# Reading a nanobody interface, mutant by mutant

The target, a DUF1659 domain-containing protein from Bacillus: MAQTILVKSTLSLVFDHGFNRDGKPLYKTKTFTNVDEKATADELETAGAAIAALTDTPLVTIARNDYFEIY

The starting binder, a nanobody (VHH): QVQLVESGGGLVQAGGSLRLSCTASGRTFSIVEMAWFRQAPGKERDRVSAIRWYSDYTWYHDSVKGRFTISRDNAKNTVYLQMNSLKPEDTAVYYCAAETLIDVPDLDFSEYWGQGTQVTVSS

Backbone model:
């Protein structure tokens, strides 16, 4: 029977940097490693909002990225 | 995922006004931007205006600044284009587009289009 193992979790914050003069959207990502696998959505949202409050750049989204291996 | 339905097009006299609406359905939580494009016969599709879904950033093509206003109602998943002081040159099929974020952290996006609504401005 195949098994899955979580090997890595990251948290990415996507920030809105507006438009260039041609109307193309500009975004930037900040990614944090070693996210606790037991962190809840509420805890992650609170952490992301706290980081976003340090800047005037609007936060677009908070995403958790989990990497699994199958063996 | 995302379906877009435009409405509000029609025939109007030069100097008149129209308001276009575009309502999104499906996986709308991934939408990060809505935009209006237009295409006149024999021309390429041109970007008219765009609005970020979760911030106050807006963009207007120079040809419509001061005459067109984009706005949104997130609760209704709807974007509007208020078109004032219309000119015959504004005659086109107007398309709604949505940009969705599908992969983070690599910032990968998908784009969805409505079927378009005809706007005709007579002199």
């Amino acid at each position: 029977m195949a098994q899955t193992i979580l090997v890595k979790s990251t948290l990415s914050l996507v920030f809105d940097h507006g438009f260039n003069r041609d109307g193309k959207p500009l975004y930037k990502t900040k990614t944090f490693t070693n996210v606790d696998e037991k962190a809840t959505a509420d805890e992650l949202e609170t952490a992301g909002a706290a980081i976003a409050a340090l800047t005037d750049t609007p936060l677009v989204t908070i995403a958790r990225n989990d990497y699994f291996e199958i063996y | 995922q995302v379906q877009l339905v435009e409405s509000g097009g029609g025939l109007v006299q030069a100097g008149g006004s129209l308001r276009l609406s575009c309502t999104a359905s499906g996986r709308t939580f991934s939408i990060v931007e809505m935009a209006w494009f237009r295409q006149a016969p024999g021309k390429e599709r041109d970007r008219v205006s765009a609005i970020r879904w979760y911030s106050d950033y807006t963009w207007y093509h120079d040809s419509v600044k001061g005459r067109f206003t984009i706005s949104r109602d997130n609760a209704k998943n709807t974007v509007y284009l208020q078109m004032n002081s219309l000119k015959p040159e504004d005659t086109a099929v107007y398309y709604c587009a949505a940009e969705t974020l599908i992969d983070v952290p690599d910032l990968d996006f998908s784009e969805y289009w409505g079927q378009g609504t005809q706007v005709t401005v007579s002199s």

The site lies mostly on the target's strands. It includes the stretch from D16 to Y27, which turns at R21 and D22, and a neighboring surface bearing S12, V14, T29 and several residues from P58 to Y67. Numbering runs sequentially along each chain, without an antibody scheme.

Every structure and effect on binding described here is computed, not measured. Mutations are always in the binder, and each mutant is compared with the parent, the best design so far.

## CDR2 and the target's D16 and F19

What happens when Y57T/P105H changes CDR2 and CDR3 together? Predicted affinity stays about the same, and the parent is kept. Y57 lies against target D16, H17, G18, F19 and P58, whereas the smaller threonine reaches only F19. H105 replaces a glancing proline contact with a hydrogen bond to target N65, and further hydrogen bonds appear elsewhere. Gains and losses may cancel.

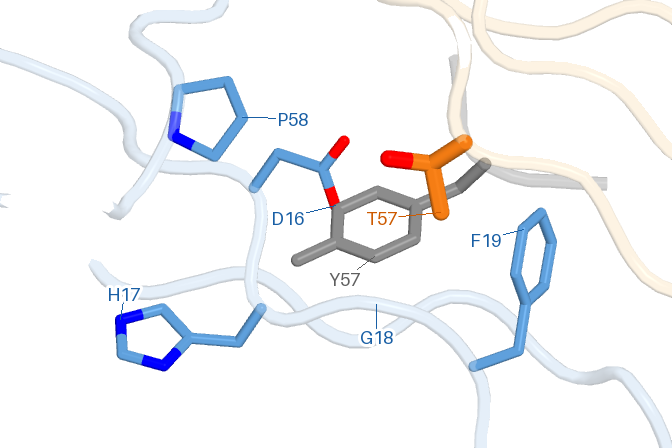
Y57T beside target D16, H17, G18, F19 and P58, with the old side chain gray, the new one orange and target residues blue. Throughout, dashed lines are the polar contacts of just the one model drawn; the text counts only contacts that most of the models share.

What does R52G do by removing a CDR2 side chain entirely? Predicted affinity rises sharply, and this mutant becomes the parent. The arginine forms a salt bridge with target D16, bonds to the backbone of G18 and rests against F19, P25 and Y27. Glycine only grazes D16 and F19, but other binder residues engage: V32 meets target Y27, S55 settles against target D16, and framework R47 bonds to the target's G23 backbone. Despite its contacts, the bulky arginine probably keeps its neighbors from seating well.

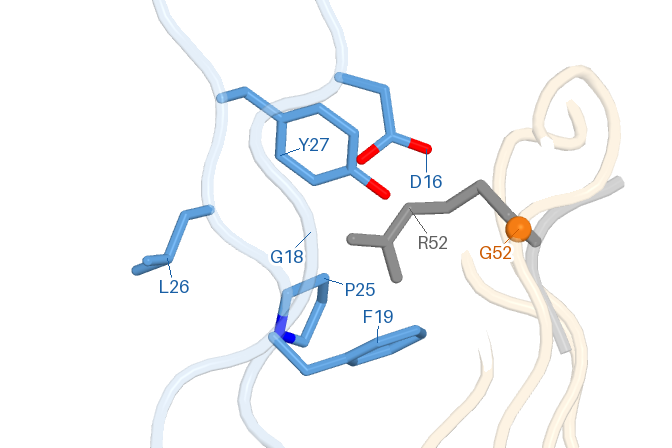
R52G with target D16, G18, F19, P25 and Y27.

## CDR1, CDR3 and the target's strands

How does one extra carbon in CDR1, V32I, play out? It brings a large predicted loss. V32 fits against target Y27 and V60, while the isoleucine mutant cannot be placed reliably on the target. Crowding is plausible, though there are no dependable contacts to confirm it.

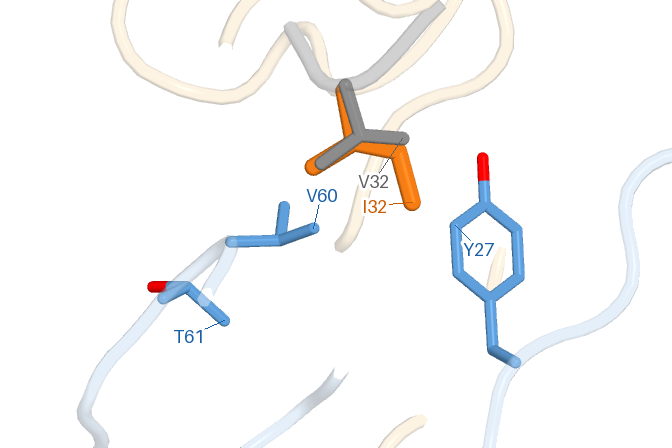
V32I with target Y27, V60 and T61.

What about V32A/P105E, which shrinks that side chain and adds an acid to CDR3? Computed binding goes up, and both mutations are carried forward. A32 keeps target Y27 but lets go of V60. Unlike proline, E105 can reach out and accept hydrogen bonds, and it lies along target N65 and bonds to Y67. Next door, binder V104 gains contact with target S12 and a backbone hydrogen bond to T29. Neither mutation can be credited alone.

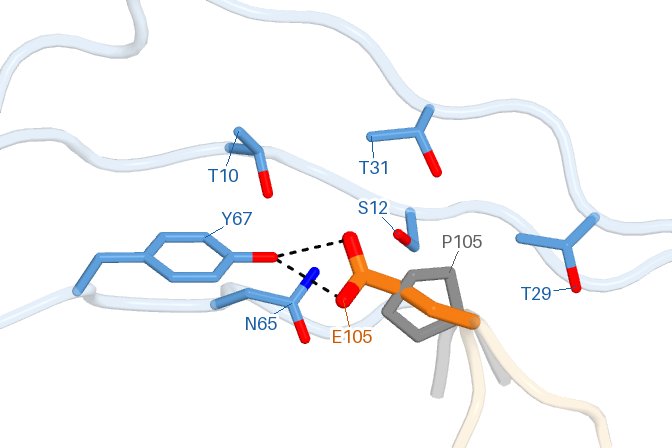
P105E with target T10, S12, T29, T31, N65 and Y67.

What follows when E99N swaps a CDR3 acid for a shorter, neutral amide? Predicted affinity falls steeply. Either residue merely brushes target P25, so direct contacts do not explain the result. The binder shifts, however, separating its A32, Y54 and L101 from target Y27, V60 and V14, respectively. E99 may help hold the binding loops in position.

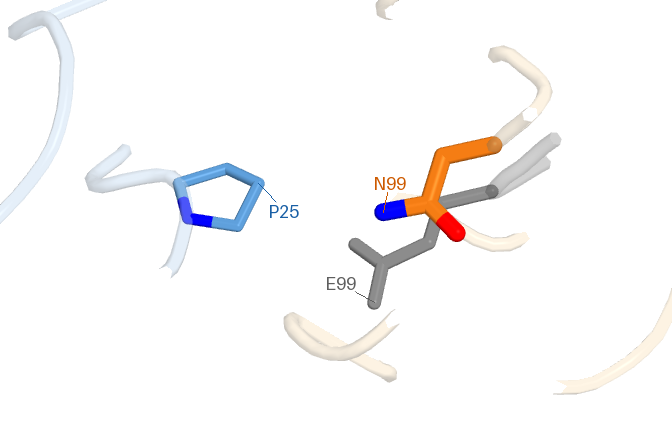
E99N beside target P25.

## Around the target's D16, V14 and Y27

Does the methyl group added by S55T matter? It is expected to hurt badly. S55 donates a hydrogen bond to target D16 and nestles against D16 and P58. Threonine still touches both but loses the bond, and binder Y54 leaves target V60. The branched side chain may be unable to aim its hydroxyl at the acid.

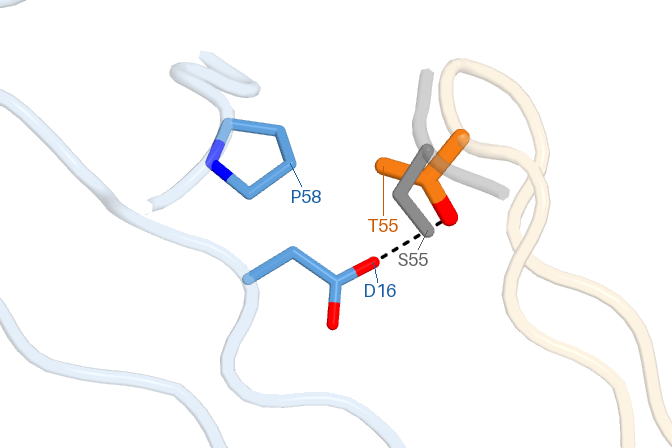
S55T with target D16 and P58.

How does CDR3 respond to the rigid ring of V104P? Computed binding hardly moves, and valine stays. Proline gives up target V14 but retains S12, A63 and the backbone hydrogen bond to T29. This suggests that the backbone's position counts for more than the exact side chain.

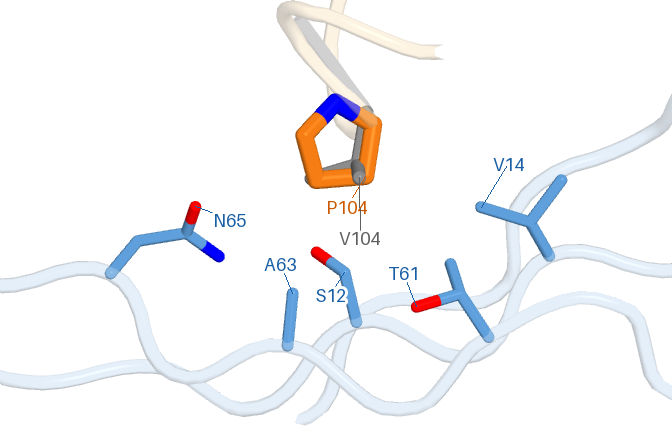
V104P with target S12, V14, T61, A63 and N65.

What if E33D/D108E shortens one acid and lengthens another? The pair yields a predicted gain and becomes the parent. E33 lies against target F19 and P25, whereas D33 keeps P25 and accepts a hydrogen bond from Y27. The binder's A32 backbone now bonds to that tyrosine too. Position 108 has no lasting target contact in either form, so D33 is the easier change to rationalize, but their effects are not separated.

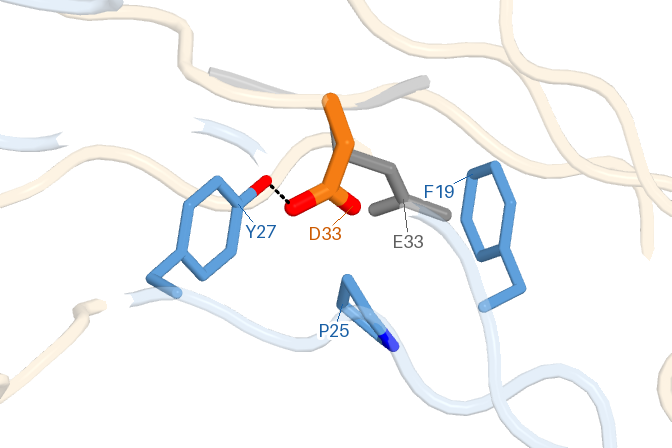
E33D with target F19, P25 and Y27.

What comes of giving position 52 a side chain again with G52D? Computed binding drops a long way. Where glycine makes only faint contact, aspartate presses on target F19 and brings its negative charge close to target D16. Binder S55 also loses its snug fit against D16. Repulsion probably contributes, but since positively charged arginine also trails glycine, lack of room may be the common problem.

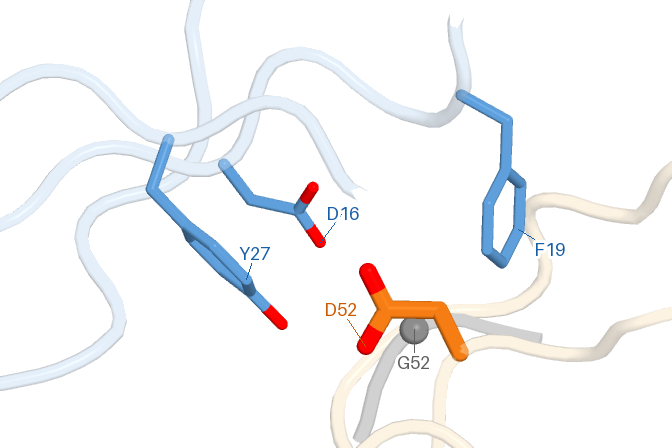
G52D with target D16, F19 and Y27.

What does trimming CDR3 with V104A do? Predicted affinity is essentially unchanged, so the parent stands. Alanine loses valine's contacts with target S12, V14 and A63 but preserves the backbone bond to T29. Binder E105 picks up target T31, and binder L107 picks up target K28 and T29, which may compensate.

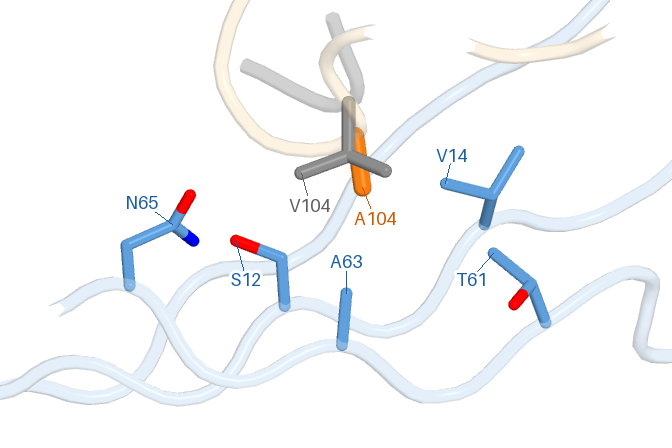
V104A with target S12, V14, T61, A63 and N65.

How does E99N fare now that the parent carries D33 and E108? Again there is a large predicted loss. Locally, only a faint touch on target Y27 disappears. Farther off, binder D33 ends up near the like-charged target D16, and binder V104 loses target S12 and its bond to T29. The effect again looks indirect.

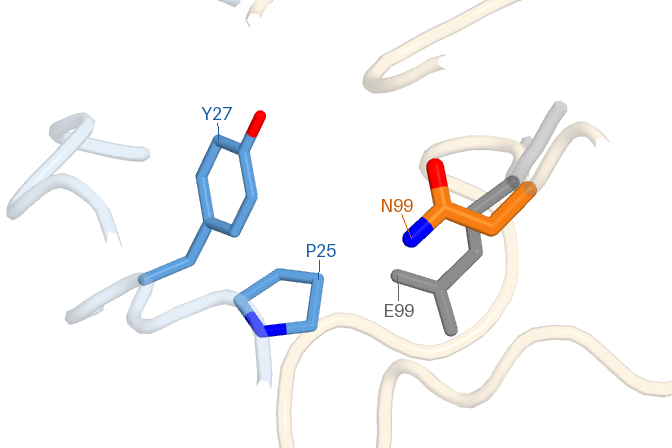
E99N with target P25 and Y27.

What happens with A32S/S55R, a hydroxyl in CDR1 and a positive charge in CDR2? Predicted affinity falls far below the parent's. S32 loses both alanine's contact with target Y27 and the backbone bond to it. Arginine could in principle pair with target D16, but here it touches only P58. With two anchors gone, the loss cannot be assigned to either mutation.

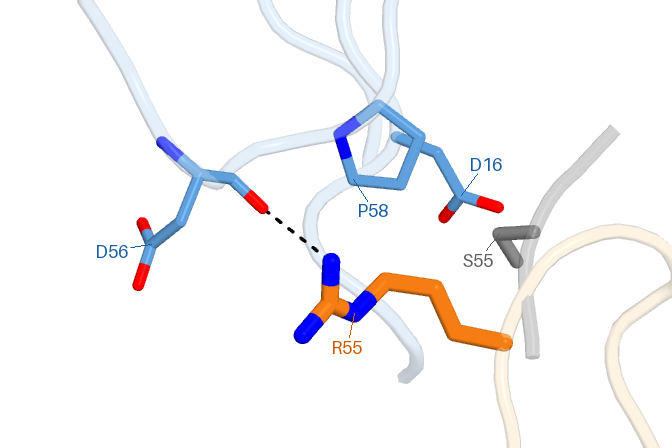
S55R with target D16, D56 and P58.

And an aromatic ring at that CDR2 position, S55W on its own? This is expected to hurt severely. Tryptophan keeps target P58 but loses serine's contact and hydrogen bond with D16. Threonine, arginine and tryptophan all forfeit that bond, which points to a need for a small, well-aimed hydroxyl.

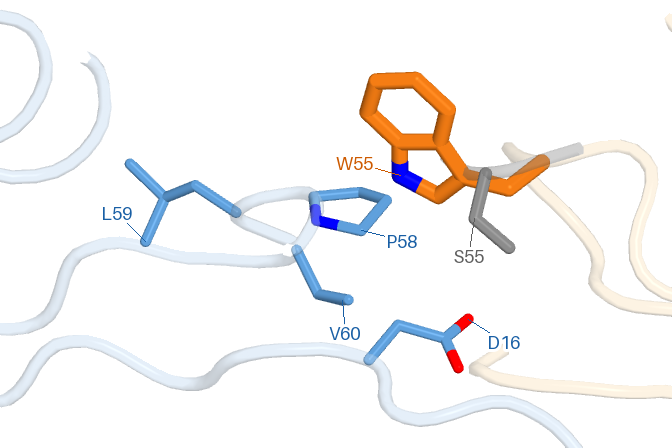
S55W with target D16, P58, L59 and V60.

## CDR3 acids and CDR2 aromatics

What is the effect of neutralizing two acids with E99N/D103N? Computed binding goes down sharply. Position 103 has no stable target contact before or after, and N99 still skims target P25 while losing Y27. Binder V104, however, comes away from target S12, T29 and A63. E99N alone produces a large predicted loss, so it could account for this one.

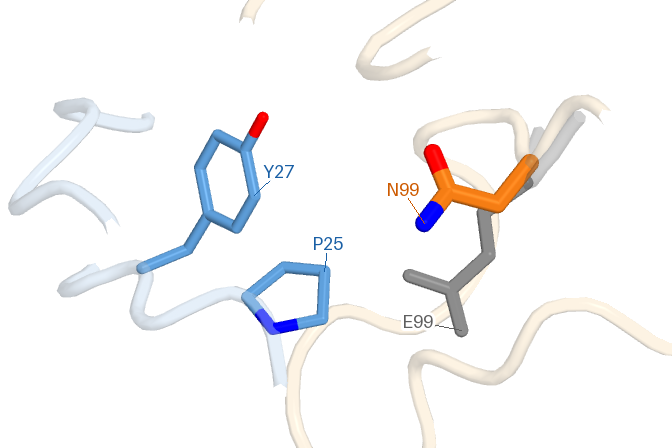
E99N with target P25 and Y27.

What if Y54K/W59H replaces two large rings in CDR2? The predicted loss is heavy. In the parent, Y54 covers target V60, while W59 spreads over target F19, D22 and G23 and bonds to the R21 backbone. No trustworthy bound arrangement emerges for the mutant. Lysine and the smaller histidine probably supply too little nonpolar surface, though their separate roles are unknown.

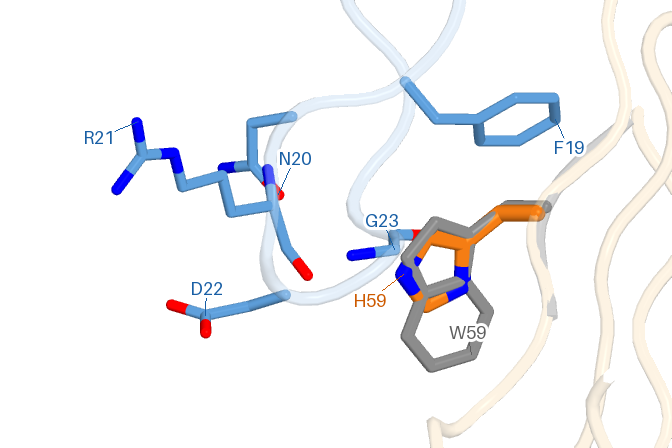
W59H, overlaid on the parent's pose, with target F19, N20, R21, D22 and G23.

How do two familiar mutations combine in D103N/V104A? Predicted affinity holds roughly level, and neither is adopted. The contacts mirror V104A alone: the backbone bond to target T29 survives, and binder E105 and L107 gain contacts as valine's are lost. N103 remains unengaged and appears harmless, which supports E99N as the source of trouble in E99N/D103N.

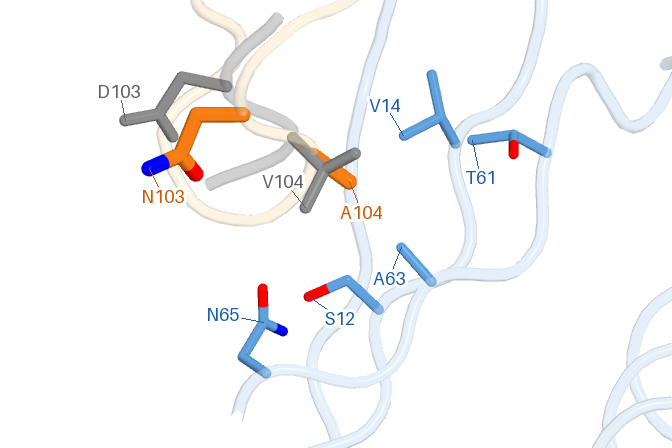
D103N/V104A with target S12, V14, T61, A63 and N65.

What does enlarging two CDR2 residues through A50T/Y57W bring? Computed binding falls steeply, and the parent is retained. T50 keeps alanine's contact with target F19 and adds P25 and a bond to the G23 backbone. W57 holds target D16 and F19 but loses H17, G18 and P58. Binder A32 also releases target Y27, and binder R47 trades its bond to target G23 for one to D22. The added bulk may unseat neighboring residues.

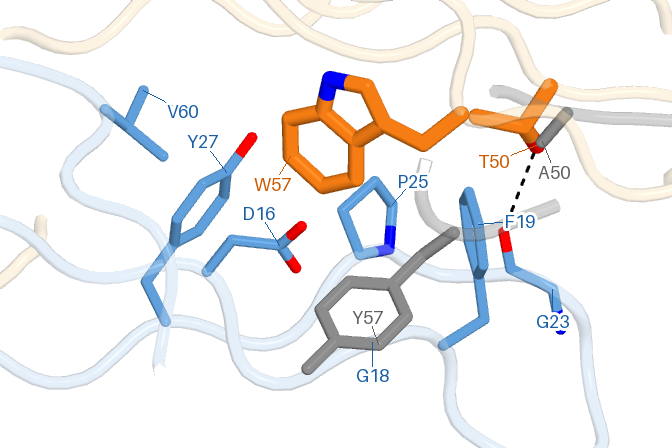
A50T/Y57W with target D16, G18, F19, G23, P25 and Y27.

## The interface as a whole

The best design carries V32A/E33D/R52G/P105E/D108E. Its interface is modelled with confidence, and its predicted binding is far better than that of the starting nanobody.

Its sequence: QVQLVESGGGLVQAGGSLRLSCTASGRTFSIADMAWFRQAPGKERDRVSAIGWYSDYTWYHDSVKGRFTISRDNAKNTVYLQMNSLKPEDTAVYYCAAETLIDVEDLEFSEYWGQGTQVTVSS

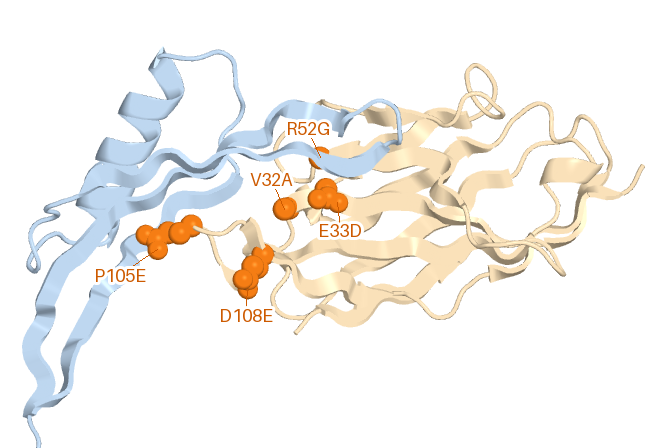
The final complex, with the target pale blue, the binder pale orange and side chains that differ from the start as orange spheres.

In CDR2, the predictions favor small residues facing target D16: glycine at 52 to leave room, and serine at 55 to supply a hydrogen bond. Around them, binder A50, Y57 and W59 cover target F19, binder Y54 covers target V60, and framework R47 bonds to the target's G23 backbone.

At target Y27, the favored design places alanine at 32 and a short hydrogen-bond acceptor, aspartate, at 33, supported by the binder's nonpolar L107 and F109. In CDR3, glutamate at 105 reaches target T10 and Y67, and glutamate at 99 is preferred over asparagine despite scant contact. Position 104 accepts valine, proline or alanine, each keeping the backbone bond to target T29.

The predictions argue against bulk or charge at 52, anything larger than serine at 55, and isoleucine at 32. They also disfavor replacing the aromatics at 54 and 59 together, or enlarging 50 and 57 together.